# Side-chain changes in a minibinder against flagellar FliJ

The target is FliJ from a Bacillota bacterium, a component of the flagellar protein export apparatus.

Target sequence: MARFKFKLETVLKVKTRVEDLRKRALQMAEVKRQQAKNELLQRQNAVQDTIQTYRQSCQQKLDLFQATNYHKFLIWQNKQVELANQSLKFCENKVVQTREQLLEASKEKKTVEKLKEKALVAYKAEELNREIQFLDELGTGRFTRNSENKEDSQL

The site lies near the N-terminus, where a basic loop leads into a helix bearing aliphatic side chains among lysines and arginines. The binder is an acidic, 76-residue protein with four helices.

Starting binder sequence: SSIIEALAGLEDEDVIEIIVDVVDDYEDEGEELDEDEIENLEEVLEILLKIAEENDSEPVQEAYRRVAELYMKSFQ

The two are predicted to dock like this:
């Protein structure tokens, strides 16, 4: 006796695992983006801390050497902020890329899932039709002629 | 063709991982393979041979061996 078997079941399994792979890639990209954002915030806070310390030191009459060292350090710190911002933009782009890949994989899996649903509906309709034909043959099989041929009309 | 299309554009390492997962499922089920499943294994063997032409690594060799064993069982 035949049971429902979807012709593309292995393709559906493969596409499901591709979707899972893309989900994991998106999760990783989002973790990396958050880490880059935290680093940017840390570098921005360091600039503000240096500015605060410089203002306090100015109240105590800094000499030119000390002021120059503060300015050199601030220049270096602002460079670090720019590098962290560039890193964050790179990570944001990776999140966009991995999200687009996940959306495409989900769409492809859904297409095969719809084919499976259509195949299941067709299978159930054919099963019902065979049941109707079987019941009809029981009614007609009461006649005087024996039929030795059984026809399996479908598989 | 359909499995080849489903894996298109993926890196070889990801392709191998997915194939191993699918092979694990076949091996765990232990069921007889129908004609469609046998055709799927033929596509998988073709994919693995193409990967091996570029980089014949131990993971590729092992995946090939497992798929080939399943395929050969279908003729018993």
């Amino acid at each position: 006796m035949a049971r429902f078997k979807f012709k593309l079941e292995t393709v559906l399994k493969v596409k499901t695992r591709v979707e899972d792979l893309r989900k994991r890639a998106l999760q990783m990209a989002e973790v990396k983006r958050q880490q880059a954002k935290n680093e940017l915030l840390q570098r921005q806070n360091a600039v503000q801390d240096t500015i605060q310390t410089y203002r306090q030191s100015c109240q105590q009459k800094l000499d030119l050497f000390q002021a120059t060292n503060y300015h050199k350090f601030l220049i270096w710190q602002n460079k670090q902020v720019e590098l962290a911002n560039q890193s964050l933009k790179f990570c944001e782009n990776k999140v966009v890329q991995t999200r687009e890949q996940l959306l495409e994989a989900s769409k492809e899996k859904k297409t095969v899932e719809k084919l499976k649903e259509k195949a299941l509906v067709a299978y159930k309709a054919e099963e019902l039709n065979r049941e109707i034909q079987f019941l009809d043959e029981l009614g007609t099989g009461r006649f005087t002629r024996n039929s030795e041929n059984k026809e399996d009309s479908q598989l | 063709s359909s499995i080849i299309e489903a894996l298109a554009g993926l890196e070889d390492e990801d392709v191998i991982e997915i194939i191993v997962d699918v092979v694990d499922d076949y091996e765990d089920e232990g069921e007889e393979l129908d004609e469609d499943e046998i055709e799927n294994l033929e596509e998988v063997l073709e994919i693995l041979l193409k990967i091996a032409e570029e980089n014949d690594s131990e993971p590729v060799q092992e995946a090939y061996r497992r798929v080939a064993e399943l395929y050969m069982k279908s003729f018993q």

All structures and shifts in binding described here come from computation, not from measurement. Each round applies script-chosen changes to the reference, meaning the best design so far.

## Round 1. L10Y/E37P

Binder Leu10, in a loop, grazes target Val18 and Arg22, while binder Glu37, in helix 3, forms a salt bridge with target Lys5. The prediction places L10Y/E37P below the reference. No reliable binding mode emerges. Proline removes the charge and may distort the helix, but its effect cannot be separated from that of the bulkier tyrosine.

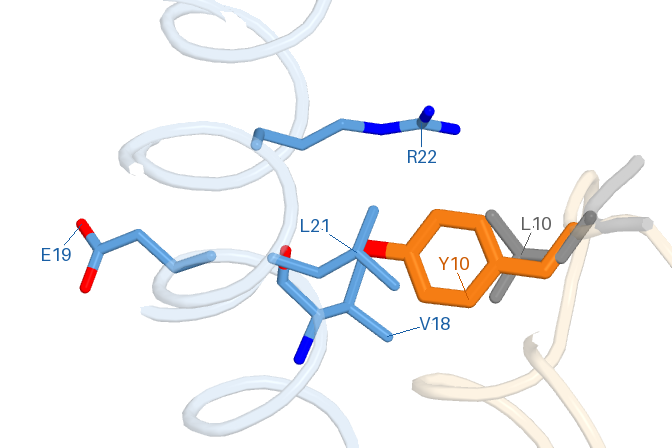
L10Y laid onto the earlier design's pose, with the old side chain gray, the new one orange, and target Val18, Glu19, Leu21 and Arg22 blue. Here and below, any dashes link polar atoms that lie close in one sampled model; the text goes by what most predictions agree on, which may be fewer bonds.

## Round 2. I18T/N40A

Binder Ile18, in helix 2, rests against target Val14, Arg17 and Val18, and binder Asn40, in helix 3, hydrogen-bonds to target Thr10. In a word, the predicted result of I18T/N40A is worse. The variant's placement is uncertain. Reduced hydrophobic surface, the missing hydrogen bond or both could be responsible.

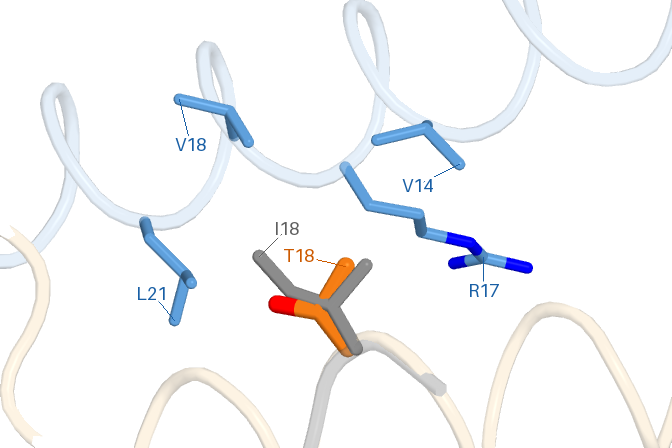
I18T beside target Val14, Arg17, Val18 and Leu21.

## Round 3. E17L/I18Y

These helix 2 changes replace binder Glu17, which pairs with target Arg24, and Ile18, which covers target Val14, Arg17 and Val18. Per the model, binding after E17L/I18Y moves downward, and the complex is poorly defined. Leucine cannot form the salt bridge, and tyrosine may fit the aliphatic patch badly, though neither change is tested alone.

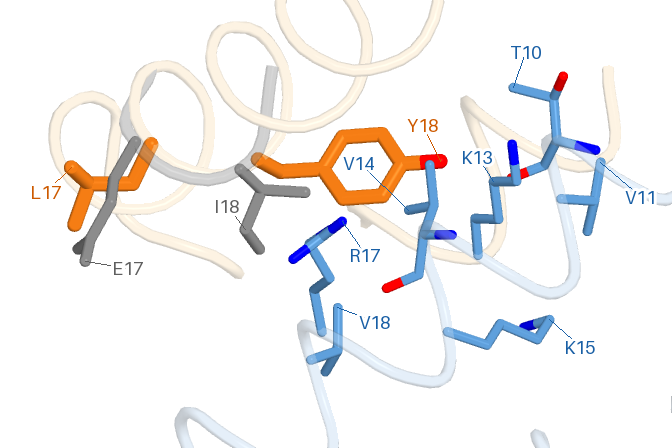
E17L/I18Y laid onto the earlier design's pose, with target residues including Val14, Arg17 and Val18.

## Round 4. Y26Q/D36H

Binder Tyr26, in helix 2, hydrogen-bonds to target Thr10, and binder Asp36, in helix 3, lies against target Lys7. For the Y26Q/D36H variant, predicted binding deteriorates. The new contacts cannot be assigned. Glutamine can hydrogen-bond but lacks tyrosine's reach and ring, which may matter, although the histidine could also contribute.

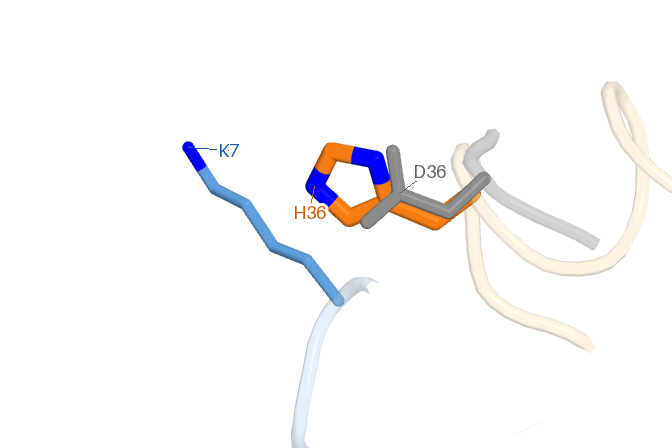
D36H beside target Lys7.

## Round 5. Y26L/E62Q

Binder Tyr26, the partner of target Thr10, changes together with binder Glu62, a helix 4 residue with no persistent target contact. Once Y26L/E62Q is made, the modelled interaction is undermined, leaving no dependable pose. Location makes position 26 the likelier cause, suggesting that hydrophobicity alone does not replace tyrosine.

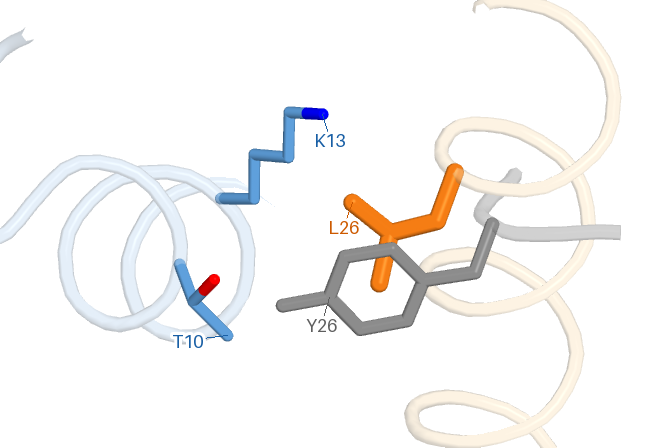
Y26L beside target Thr10 and Lys13.

## Round 6. Y26E

Here binder Tyr26 changes alone, exchanging the phenol that bonds to target Thr10 for a carboxylate. Computation ranks Y26E below the reference. The model settles on no clear arrangement. Even with target Lys13 nearby, a negative charge apparently cannot compensate for the ring and its hydroxyl.

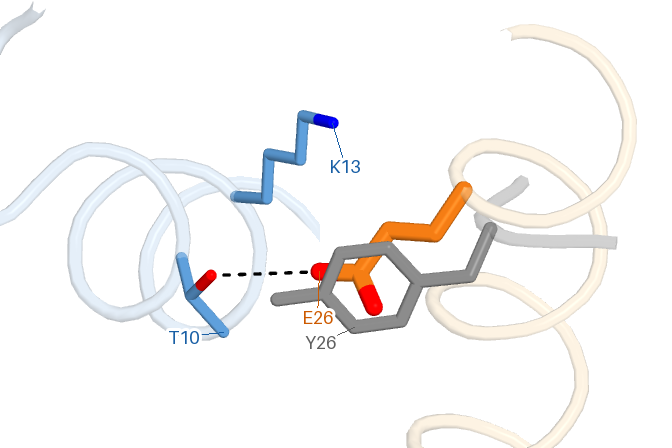
Y26E beside target Thr10 and Lys13.

## Round 7. D21E

Binder Asp21, in helix 2, sits against target Arg17, and glutamate lengthens it by one methylene. The computed verdict on D21E is, in a word, worse. With no trustworthy pose, contacts do not explain why this conservative change is unfavorable in the starting sequence.

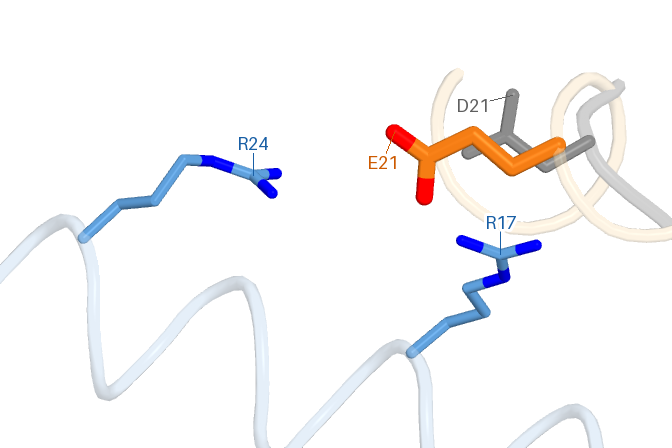
D21E with target Arg17 and Arg24.

## Round 8. V22A

Binder Val22, in helix 2, makes only glancing contact with target Thr10 and Val14. According to the model, binding falls after V22A. The binder is no longer placed with confidence. Valine may fill space at the interface or brace its neighbors in a way that alanine cannot.

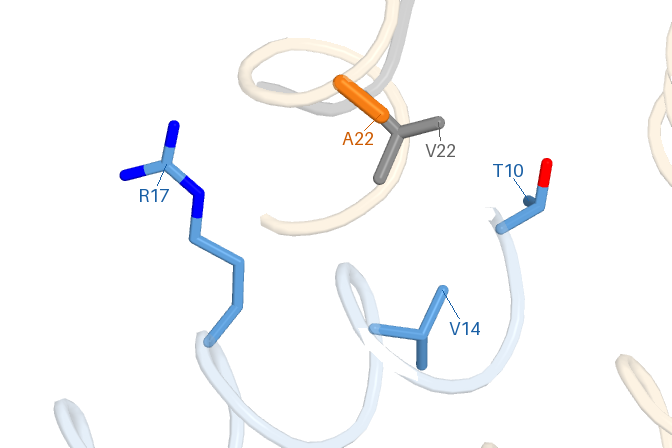
V22A with target Thr10, Val14 and Arg17.

## Round 9. D28A

Binder Asp28 lies in helix 2 and has no lasting contact with the target. For the D28A variant, binding is expected to improve, and it becomes the reference. Ala28 also stays clear of the target, so direct contacts do not explain the gain. Alanine's greater helix propensity may steady the helix that carries much of the interface.

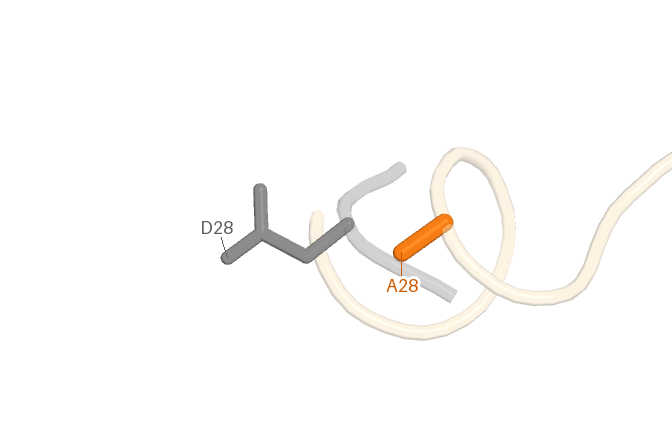
D28A, with no target residue close enough to draw.

## Round 10. A6L

Binder Ala6, in helix 1, is tucked against target Lys15. Once A6L is made, the predicted interaction is severely weakened. No convincing complex results, plausibly because the helices approach closely enough here to admit a methyl group but not leucine.

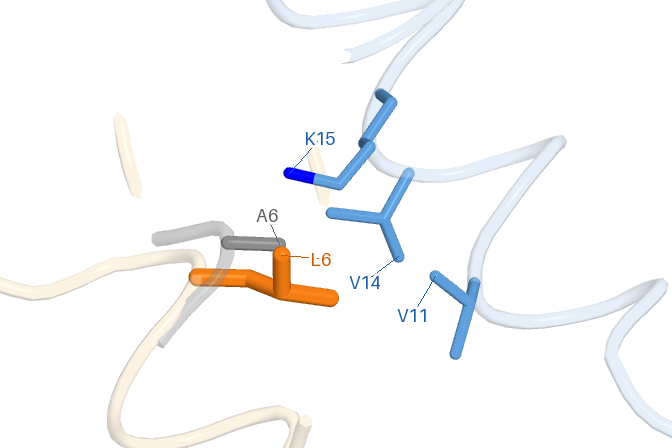
A6L with target Val11, Val14 and Lys15.

## Round 11. D25E

Binder Asp25, in helix 2, forms a salt bridge with target Lys13. The prediction puts D25E about level with the reference, which is retained. Binder Glu25 lies along target Lys13 and bridges to both it and Arg17. However, salt bridges from binder Asp21 to target Arg17 and from binder Glu37 to target Lys5 disappear, so gains and losses may cancel.

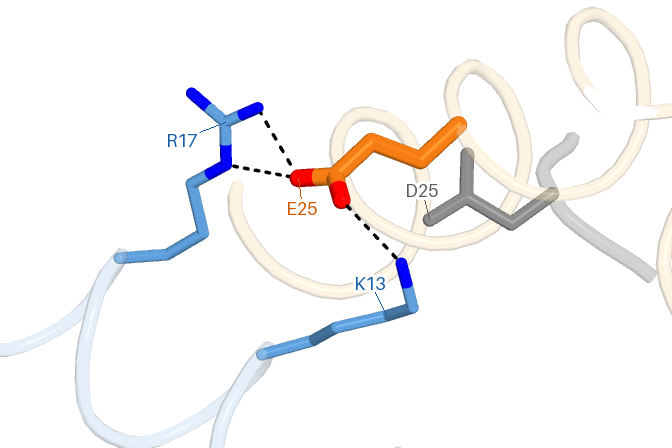
D25E with target Lys13 and Arg17.

## Round 12. D36F

Binder Asp36 contacts Lys7 in the target's loop. Summed up in a word, the prediction for D36F is better, and the change is carried forward.

Binder Phe36 still meets target Lys7, and binder Asp34 gains packing against target Lys5. Salt bridges from binder Asp21, Asp25 and Glu37 to target Arg17, Lys13 and Lys5, respectively, are lost. Lysine has a long hydrocarbon stem, and covering it with an aromatic ring may be worth more than exposed ion pairs, which compete with water.

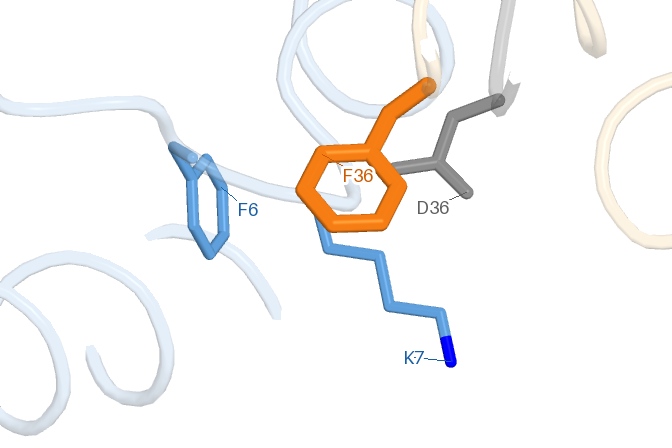
D36F beside target Phe6 and Lys7.

## Round 13. L7K

Binder Leu7, in helix 1, makes hydrophobic contact with target Val14. Per the model, binding drops sharply after L7K, and the docking geometry becomes uncertain. The likely cost is a charge placed against a nonpolar patch, on a target surface that is already positive.

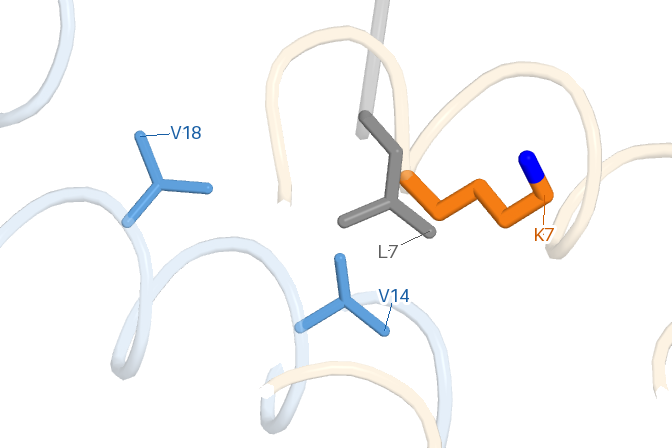
L7K with target Val14 and Val18.

## Round 14. D21E/N40D

In the reference, binder Asp21 leans on target Arg17, and binder Asn40 on target Thr10. For the D21E/N40D variant, predicted binding improves greatly, and both changes enter the reference.

Both new residues keep those contacts, and binder Glu21 adds a salt bridge to target Arg24. Binder Glu37 now touches target Glu9, while binder Glu29 comes close to that same like charge. Longer reach and added negative charge may suit this basic site. Yet D21E alone is unfavorable in round 7, so its effect may depend on N40D or on the intervening D28A and D36F. Neither member of the pair can be credited separately.

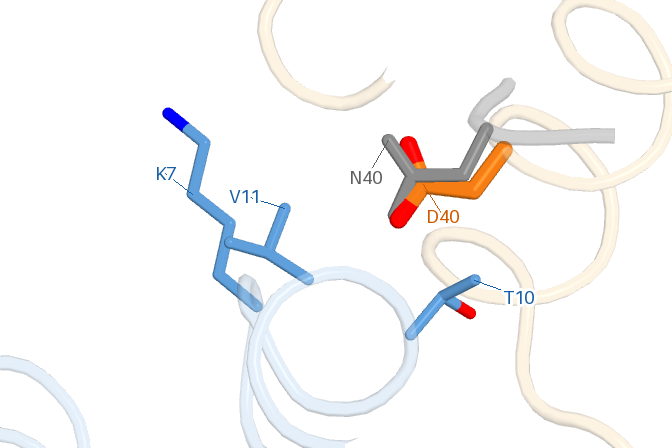
N40D with target Lys7, Thr10 and Val11.

## Round 15. Y26T

Binder Tyr26 now lies against target Lys13 as well as hydrogen-bonding to Thr10. Computation places Y26T far below the reference, without a well-defined complex. Threonine retains a hydroxyl but is probably too short to present it. Together with the glutamine, leucine and glutamate variants, this suggests a need for tyrosine's combination of ring and distant hydroxyl.

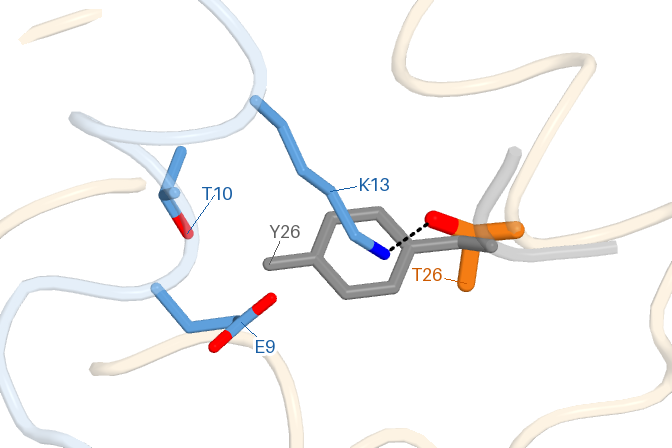
Y26T with target Glu9, Thr10 and Lys13.

## Round 16. A52G/S74A

Binder Ala52, in helix 3, and Ser74, in helix 4, have no consistent target contacts. The predicted effect of A52G/S74A is best called neutral, and the reference stands. Neither replacement engages the target, which probably accounts for the tolerance.

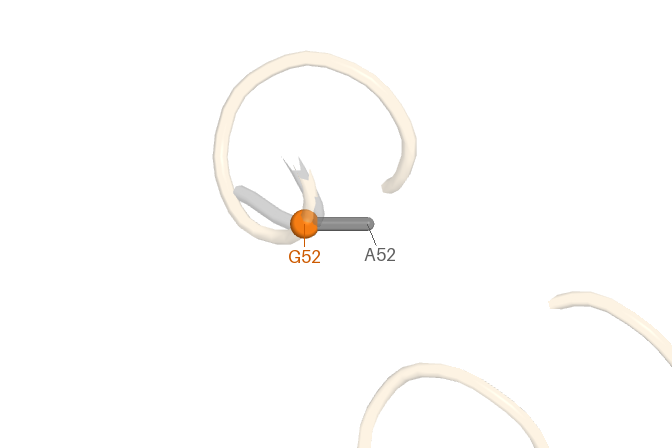
A52G, with no target residue near enough to show.

## Round 17. S2L

Binder Ser2, in helix 1, just brushes target Val11. Modelled binding after S2L moves neither up nor down appreciably, and the change is not kept. Binder Leu2 settles onto target Val11, but binder Ile3 loses its packing against target Val11 and Val14. One hydrophobic contact seems to displace another.

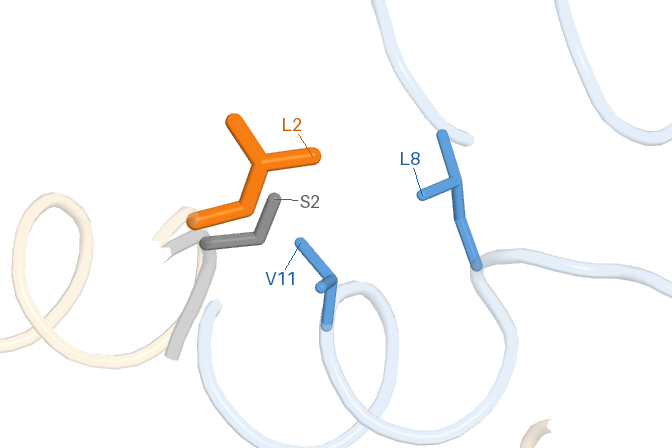
S2L with target Leu8 and Val11.

## Round 18. D12P

Binder Asp12, at the start of helix 2, makes no stable contact with the target. For the D12P variant, predicted binding persists essentially unchanged, so the reference remains. Pro12 likewise has no target partner. Proline is often accommodated in a helix's first turn, which may apply here.

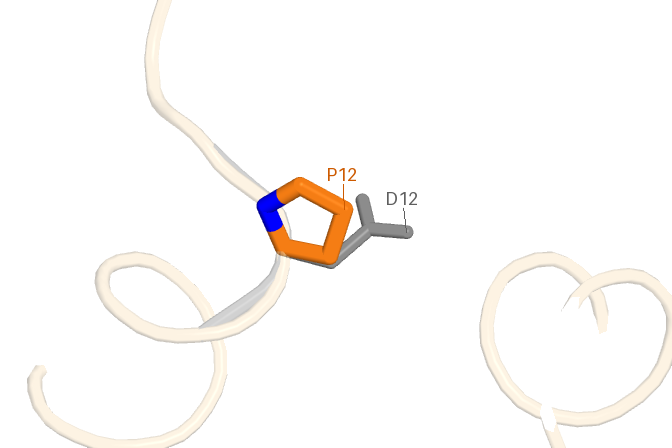
D12P, with no target residue within drawing distance.

## Round 19. E35L

Binder Glu35, in helix 3, forms a salt bridge with target Lys5. Once E35L is made, the computed interaction is strongly undermined, and the change is discarded.

Leucine only skims target Lys5. That lysine gains a backbone hydrogen bond with binder Asp34, in place of their packing, and a salt bridge with binder Glu37, which also meets target Lys7. Farther away, binder Ile3 loses contact with target Val11 and Val14. The original ion pair may therefore help position the whole binder.

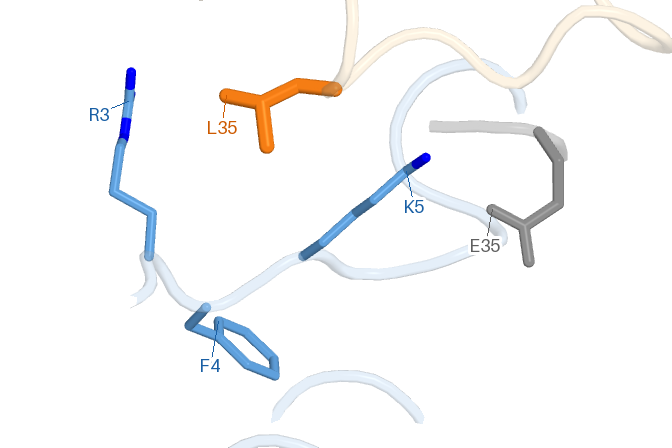
E35L with target Arg3, Phe4 and Lys5, the old binder laid onto the new pose.

## The resulting design

The best design is the reference from round 14, carrying D21E/D28A/D36F/N40D. It is predicted to bind far better than the starting design, and its interface is modelled with confidence.

Final binder sequence: SSIIEALAGLEDEDVIEIIVEVVDDYEAEGEELDEFEIEDLEEVLEILLKIAEENDSEPVQEAYRRVAELYMKSFQ

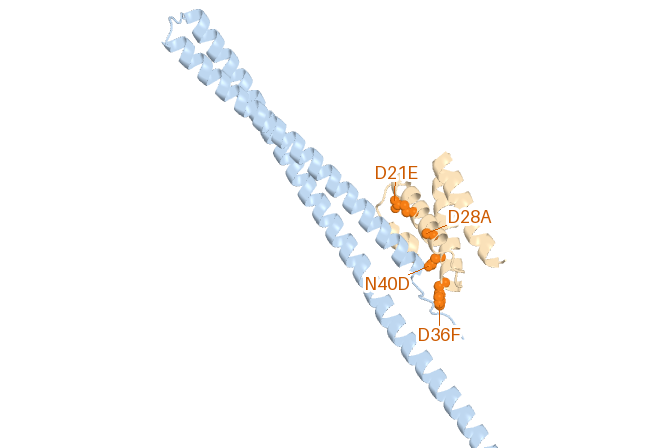
The final complex, with the target pale blue, the binder pale orange and side chains that differ from the start as orange spheres.

## What this target wants from a binder

The predictions favor a snug aliphatic center, with binder Ile3, Ala6, Leu7, Ile18 and Val22 gathered around target Val14. Position 6 appears to need a small side chain, and positions 7, 18 and 22 branched hydrophobic ones. Beside this center, they favor aromatic rings against lysines: binder Tyr26 on target Lys13, with a hydrogen bond to Thr10, and binder Phe36 on target Lys5 and Lys7.

Around these, the predictions favor acidic side chains. Binder Glu17 and Glu21 pair with target Arg24, and binder Asp25, Glu29, Glu31 and Glu35 pair with target Arg17, Lys13, Arg3 and Lys5, respectively. Binder Glu35 has the clearest individual support, whereas Glu21 is favored only in the design that also carries Asp40. Away from the contacts, alanine is preferred to aspartate at binder position 28.

On the binder, the predictions argue against bulk at position 6, positive charge at 7, truncation at 22, replacement of Tyr26 and loss of the acid at 35. New contacts that merely displace existing ones bring no predicted gain.